Nanobody recognition of a bacterial DUF433 domain-containing protein

The target is a bacterial DUF433 domain-containing protein, possibly a single domain of a longer chain. Its binding site consists mostly of loops, with some helical surface, and presents a mixture of charged, polar and hydrophobic side chains.

Target sequence: MNAHLITVDPEIHSGTPVFFGTRVPIRTLFDHLEAGDALEVFLDDFPSVSRDLAVAVLEEARTGLVADAHPA

The binder is a nanobody (VHH) with this starting sequence: QVQLVESGGGMVQPGGSLRLSCAASGFTLSKYQMSWVRRAPGKGPEWVSDIDRKGSDTWYADSVKGRFTISRDNAKNTLYLQMNSLKPEDTALYYCARESLENPGLYDHWGQGTQVTVSS

Folding the sequences together gives this model.
Amino acid sequence: MNAHLITVDPEIHSGTPVFFGTRVPIRTLFDHLEAGDALEVFLDDFPSVSRDLAVAVLEEARTGLVADAHPA
Amino acid sequence: QVQLVESGGGMVQPGGSLRLSCAASGFTLSKYQMSWVRRAPGKGPEWVSDIDRKGSDTWYADSVKGRFTISRDNAKNTLYLQMNSLKPEDTALYYCARESLENPGLYDHWGQGTQVTVSS
Repeated sequence: MNAHLITVDPEIHSGTPVFFGTRVPIRTLFDHLEAGDALEVFLDDFPSVSRDLAVAVLEEARTGLVADAHPA
Repeated sequence: QVQLVESGGGMVQPGGSLRLSCAASGFTLSKYQMSWVRRAPGKGPEWVSDIDRKGSDTWYADSVKGRFTISRDNAKNTLYLQMNSLKPEDTALYYCARESLENPGLYDHWGQGTQVTVSS
């Protein structure tokens, strides 16, 4: 259940999914990590996103990926 | 006290360019994500663009993408909006707005606005 992690509002970045209660797109976290930024660098740049919220989003992504991976 | 003062508006023909400035005082601009918002005559506010506190990430409304560029100079405590290829639809009062740290997603301060008029 990720209803409290993400906001989708047409008036916020044209409906781009953002962290709950913020204007920061979910994608932005992953873009920063993929560019080699530590989580702390992302959190410093986007103080509206709490560590707990960012970690919760990462945990949901991990859980979803693992749930789809089934041994034959 | 927190102040935001927009400038650089004016009258310009379609296809023209303007560069808006927003001078911040009473706070450290580099601690805040900032926005440009515009209000056309008789209409409600319309979000134009966001920029992160460091200037590394920017976002634009579809109606201005490719034509407008938000930027900031944190050393000068100033926010900018470069507006190119202006259209009559861009006519509005343009405000810079500061995102609240205490209530993220909401704005806690606005400037007085600077008028942009695009007409032939």

None of these binders has been made or assayed, so all structures and binding effects are predictions. Residues are numbered sequentially along each chain, without an antibody numbering scheme.

In the starting model, the binder's second complementarity-determining region (CDR2) supplies most of the interface. Its Asp50 engages target His13 and Arg23, its Arg53 and Lys54 face target Asp44 and Asp45, and its Trp59 lies against target His13, Pro25 and Phe46. Framework Trp47 and CDR3 Pro104 add further packing. Each mutant is made from the current lead, initially the starting design, and compared with it.

1. With p.Gly105Ser in CDR3, predicted affinity rises. The glycine only grazes target Gly21, Thr22 and Arg23, whereas the serine forms a main-chain hydrogen bond with the backbone of Gly21. Glycine has the same backbone groups, so the benefit is probably indirect: the less flexible serine may hold the loop in a shape suited to the bond. This mutant becomes the current lead.

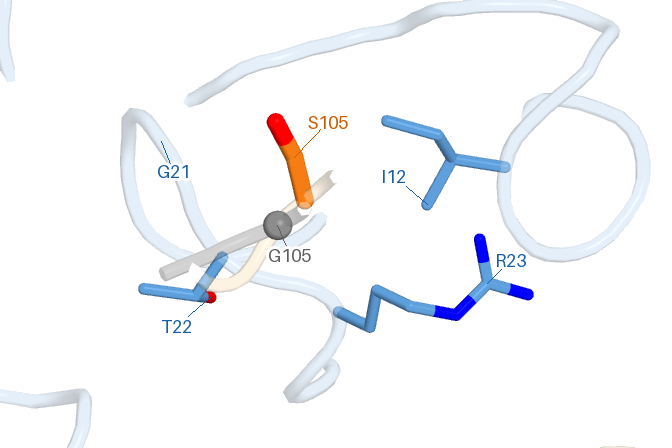
Binder mutation p.Gly105Ser is shown near target Ile12, Gly21, Thr22 and Arg23, with the old residue in gray, the new one in orange and the target residues in blue. The close-ups each come from a single predicted structure, whose polar contacts are dashed; the text counts only contacts that most of the models share.

2. The predicted effect of p.Asp50Gly in CDR2 is negative. The aspartate rests against target His13, hydrogen-bonds to it and forms a salt bridge with target Arg23, while glycine keeps no stable contact. The salt bridge from binder Arg53 to target Asp44 also disappears, as does the bond from binder Ser105 to target Gly21. Binder Trp59 gains a hydrogen bond to target Thr28, and binder Glu99 and Ser105 engage Arg23, but these apparently cannot replace what is lost. Asp50 is retained.

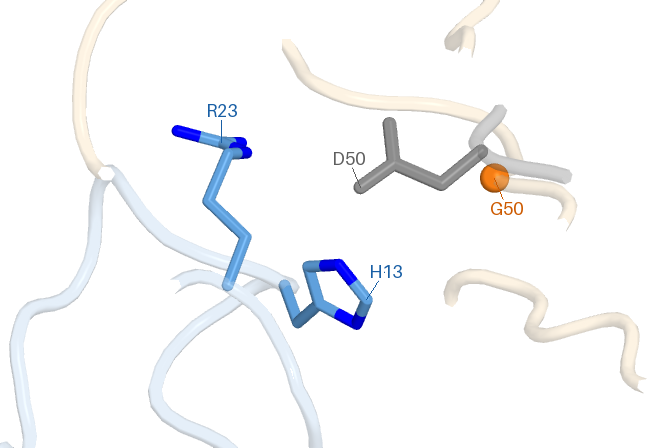
The site of p.Asp50Gly is shown with target His13 and Arg23.

3. Predicted affinity falls sharply with p.Gln33Ile in CDR1. The glutamine makes only glancing contact with target Arg23, Val24 and Phe46, yet the isoleucine mutant cannot be placed reliably on the target. A branched, nonpolar side chain may fit poorly where a slender, polar one sits, although the contacts do not establish this. The current lead is unchanged.

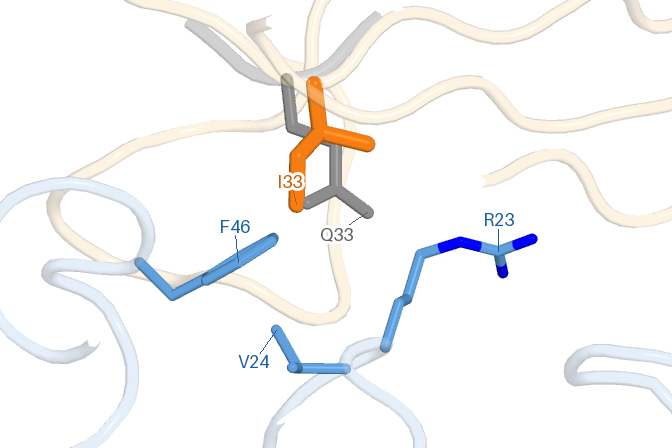
Target Arg23, Val24 and Phe46 are drawn around p.Gln33Ile.

4. For p.Pro104Thr in CDR3, the predicted effect is strongly negative. The proline sits against target Ser48, and with threonine no dependable model of the complex emerges. Because the proline ring restricts the backbone, it may shape CDR3 as well as provide a contact surface. Pro104 stays.

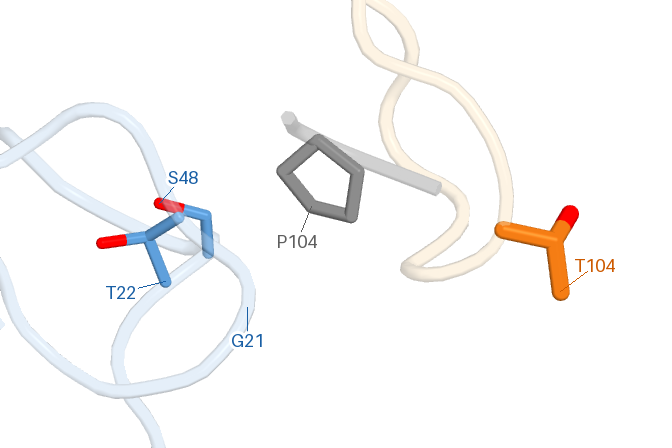
The p.Pro104Thr mutant is overlaid on the current lead's pose, beside target Gly21, Thr22 and Ser48.

5. The CDR3 mutation p.Tyr107Phe has a positive predicted effect. Tyrosine hydrogen-bonds to target Arg23, whereas phenylalanine, lacking the hydroxyl, simply lies against it. Binder Ser105 also gains packing with target Gly21. The hydroxyl's bond may not repay the cost of shedding water or of holding the neighboring residues in a particular geometry. Phe107 joins Ser105 in the current lead.

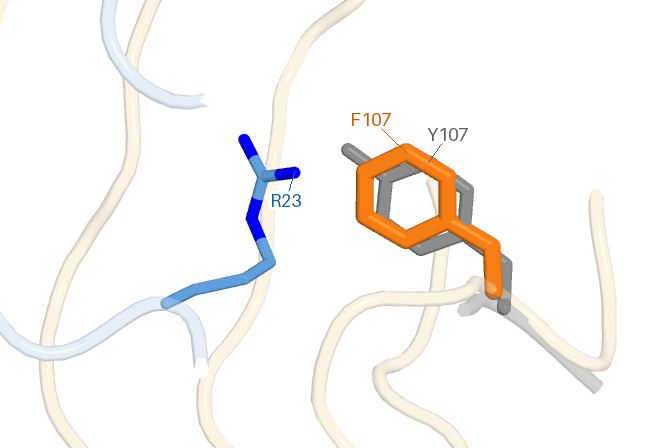
This view shows p.Tyr107Phe next to target Arg23.

6. When p.Trp59Met is introduced in CDR2, predicted affinity falls steeply. In the current lead, the tryptophan spans target His13, Pro25, Thr28 and Phe46. The methionine mutant has no well-defined binding mode, so its contacts cannot be read. A thin, flexible side chain is plausibly a poor substitute for a broad, rigid ring that touches separate segments of the target at once. Trp59 is kept.

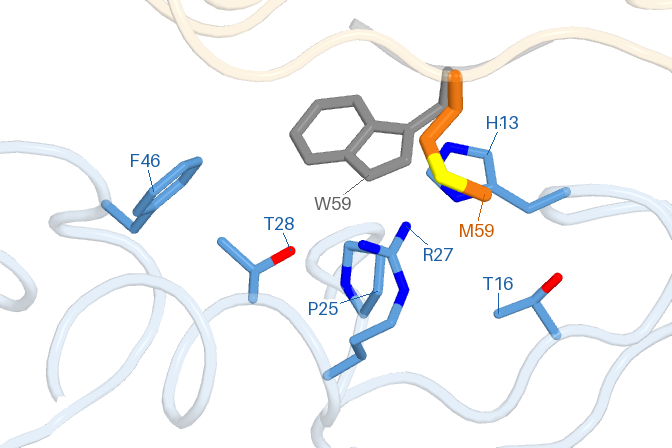
Target His13, Thr16, Pro25, Arg27, Thr28 and Phe46 are shown around p.Trp59Met.

7. A large negative predicted effect follows p.Gln33Trp in CDR1. In the current lead, the glutamine now hydrogen-bonds to the backbone of target Arg23, while the tryptophan mutant yields no trustworthy bound structure. Taken with the isoleucine result, this suggests that the position needs a narrow polar side chain and accommodates hydrophobic bulk poorly. Gln33 remains.

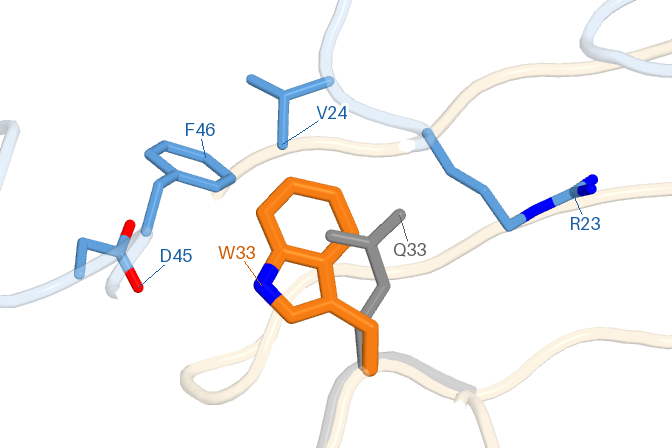
The p.Gln33Trp mutant is superimposed on the current lead's pose, with target Arg23, Val24, Asp45 and Phe46.

8. With p.Pro104Leu in CDR3, predicted affinity falls a long way. The proline's contact with target Ser48 gives way to a complex whose arrangement is uncertain. Since neither polar threonine nor nonpolar leucine can stand in, the compact shape and backbone constraint of proline probably matter more than its hydrophobicity. The mutation is not carried forward.

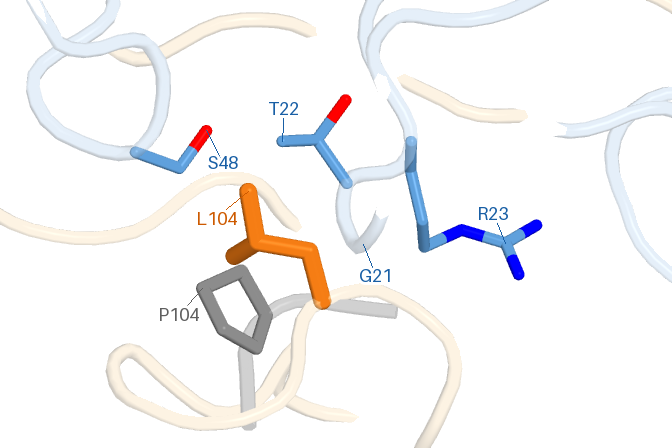
The p.Pro104Leu mutant is laid onto the current lead's pose, near target Gly21, Thr22, Arg23 and Ser48.

9. Predicted affinity rises sharply with p.Asp52Ala in CDR2. The aspartate touches target Phe46 but holds its negative charge close to that of target Asp45. Alanine preserves the Phe46 contact without the charge, so relief of repulsion is the likely explanation. Nearby, binder Asp57 settles against target His32, and binder Trp59 loses its packing with Phe46. The current lead now carries Ala52, Ser105 and Phe107.

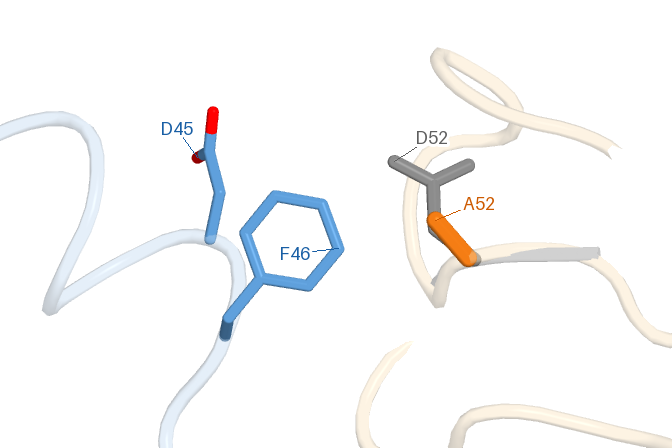
The site of p.Asp52Ala appears with target Asp45 and Phe46.

10. The predicted effect of p.Phe107Met in CDR3 is roughly neutral. Methionine lies against target Arg23 as phenylalanine does, which suggests that an aromatic ring offers no special advantage beside this arginine. The current lead keeps Phe107.

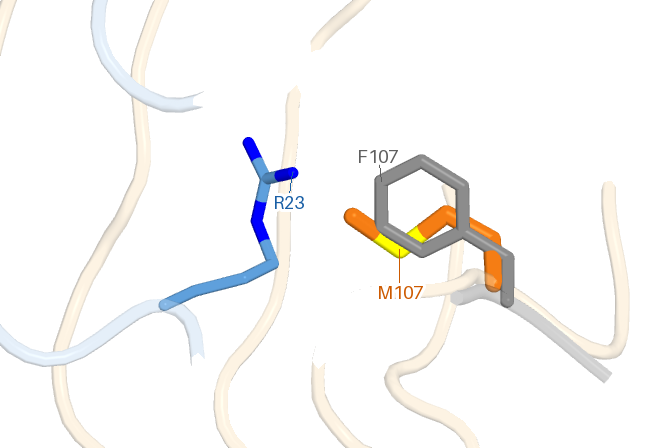
Target Arg23 is drawn beside p.Phe107Met.

11. For p.Asp50Ser in CDR2, predicted affinity falls. Serine merely brushes target His13, giving up the aspartate's hydrogen bond to that residue and its salt bridge with target Arg23. As in the glycine mutant, binder Glu99 comes against Arg23 and binder Ser105 gains a backbone hydrogen bond with it, without making good the loss. A small polar group thus seems unable to replace the charge and reach of the carboxylate, and Asp50 stays.

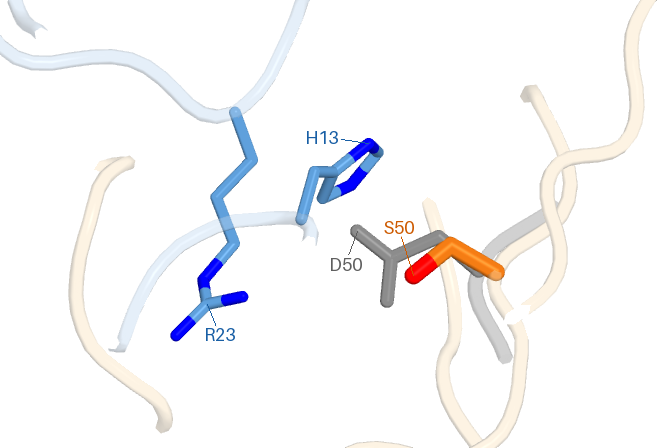
This view shows p.Asp50Ser with target His13 and Arg23.

12. The CDR3 mutation p.Phe107Ser leaves predicted affinity about the same. The phenylalanine's packing against target Arg23 is lost, and serine makes no lasting contact in its place. That packing therefore appears dispensable, and the earlier gain at this position may owe more to removing tyrosine than to any interaction of phenylalanine. Phe107 remains in the current lead.

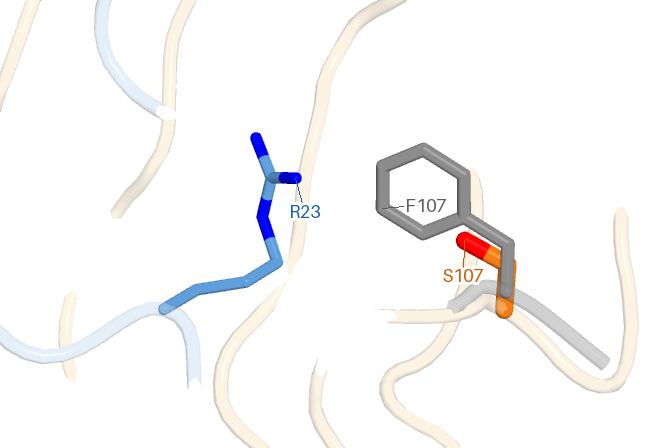
The site of p.Phe107Ser is shown alongside target Arg23.

13. A negative predicted effect accompanies p.Ser105Tyr in CDR3. Both residues form the main-chain hydrogen bond with target Gly21, and both rest against target Gly21 and Thr22, so the contacts do not explain the difference. The large ring may be harder to accommodate along this loop while adding no useful interaction. Ser105 is retained.

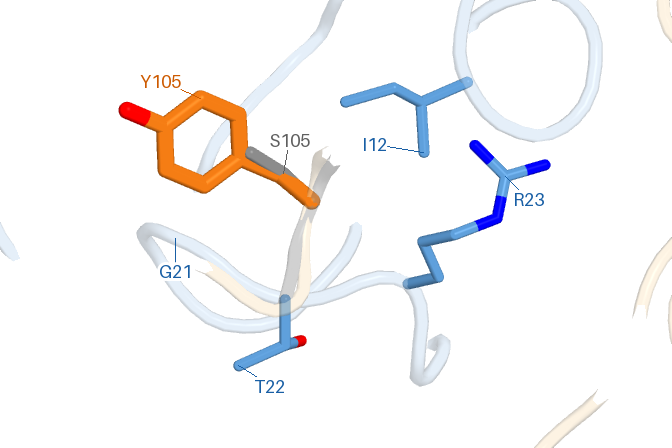
Target Ile12, Gly21, Thr22 and Arg23 are drawn around p.Ser105Tyr.

14. With p.Ser35Val in CDR1, the predicted effect is strongly negative. Serine and valine each make only marginal contact with target Arg23, which leaves the large loss unexplained. One possibility is that the branched, nonpolar valine disturbs the nanobody's own packing beneath the binding surface. The current lead keeps Ser35.

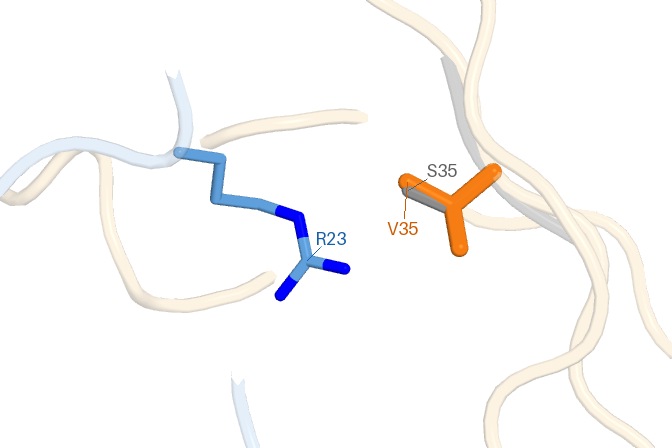
The p.Ser35Val mutation appears near target Arg23.

15. Predicted affinity is essentially unchanged by p.Asn103Phe in CDR3. The asparagine just skims target Gly21, and the phenylalanine finds no consistent partner on the target. This position probably lies at the edge of the interface, where extra hydrophobic surface has little to cover. The mutation is not adopted.

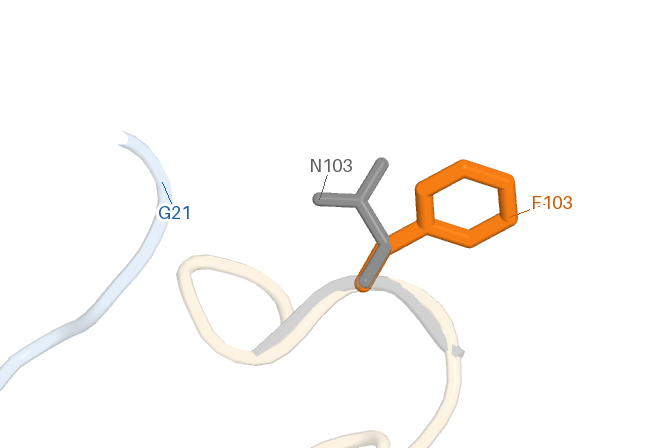
Target Gly21 is shown with p.Asn103Phe.

16. When p.Asp57Arg is introduced in CDR2, predicted affinity falls. Both side chains hydrogen-bond to target His32 and touch target Phe46, but arginine trades packing against His32 for packing against target Thr28. Binder Ser56 gains a hydrogen bond to target Asp45 and binder Trp59 regains contact with Phe46, while binder Lys54 no longer lies against Asp45. These mixed changes give no single cause, though the shorter, acidic side chain may be the better partner for the histidine. Asp57 stays.

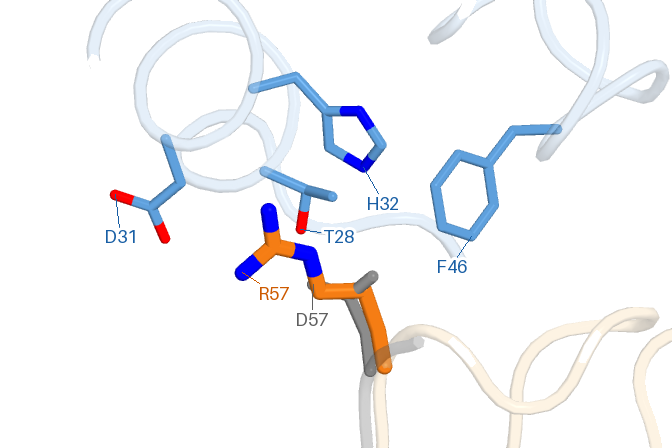
The site of p.Asp57Arg is shown with target Thr28, Asp31, His32 and Phe46.

The best design of the series is p.Asp52Ala + p.Gly105Ser + p.Tyr107Phe. Its predicted affinity is far above that of the starting design, and its interface is modelled with confidence.

Final sequence: QVQLVESGGGMVQPGGSLRLSCAASGFTLSKYQMSWVRRAPGKGPEWVSDIARKGSDTWYADSVKGRFTISRDNAKNTLYLQMNSLKPEDTALYYCARESLENPSLFDHWGQGTQVTVSS

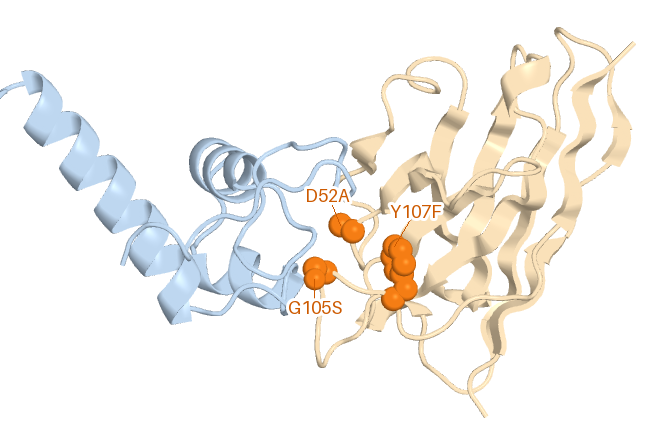
The whole final complex is shown with the target in pale blue, the binder in pale orange and the side chains that differ from the start as orange spheres.

Against this target, the predictions favor a binder whose CDR2 matches the local charges. An aspartate at binder position 50 pairs with target His13 and Arg23, and aspartate is preferred to arginine at position 57, beside target His32. Facing the acidic target residues Asp44 and Asp45, the preference shifts: a small, neutral alanine suits position 52, and binder Arg53 and Lys54 form salt bridges in the model, although neither is varied here.

The predictions also favor a broad tryptophan at binder position 59, over target His13 and Pro25, and a glutamine at 33 that reaches the backbone of target Arg23. In CDR3, proline at 104 meets target Ser48, and serine at 105 pairs its backbone with that of target Gly21. Binder position 103 accepts asparagine or phenylalanine, and position 107 does about equally well with phenylalanine, methionine or serine.

The choices predicted to be most costly are an aspartate at binder position 52, larger or branched hydrophobic residues at 33 and 35, and the replacements tried for Trp59 and Pro104. Smaller predicted penalties attach to losing the carboxylate at 50, reversing the charge at 57, placing glycine or tyrosine at 105, and keeping tyrosine at 107.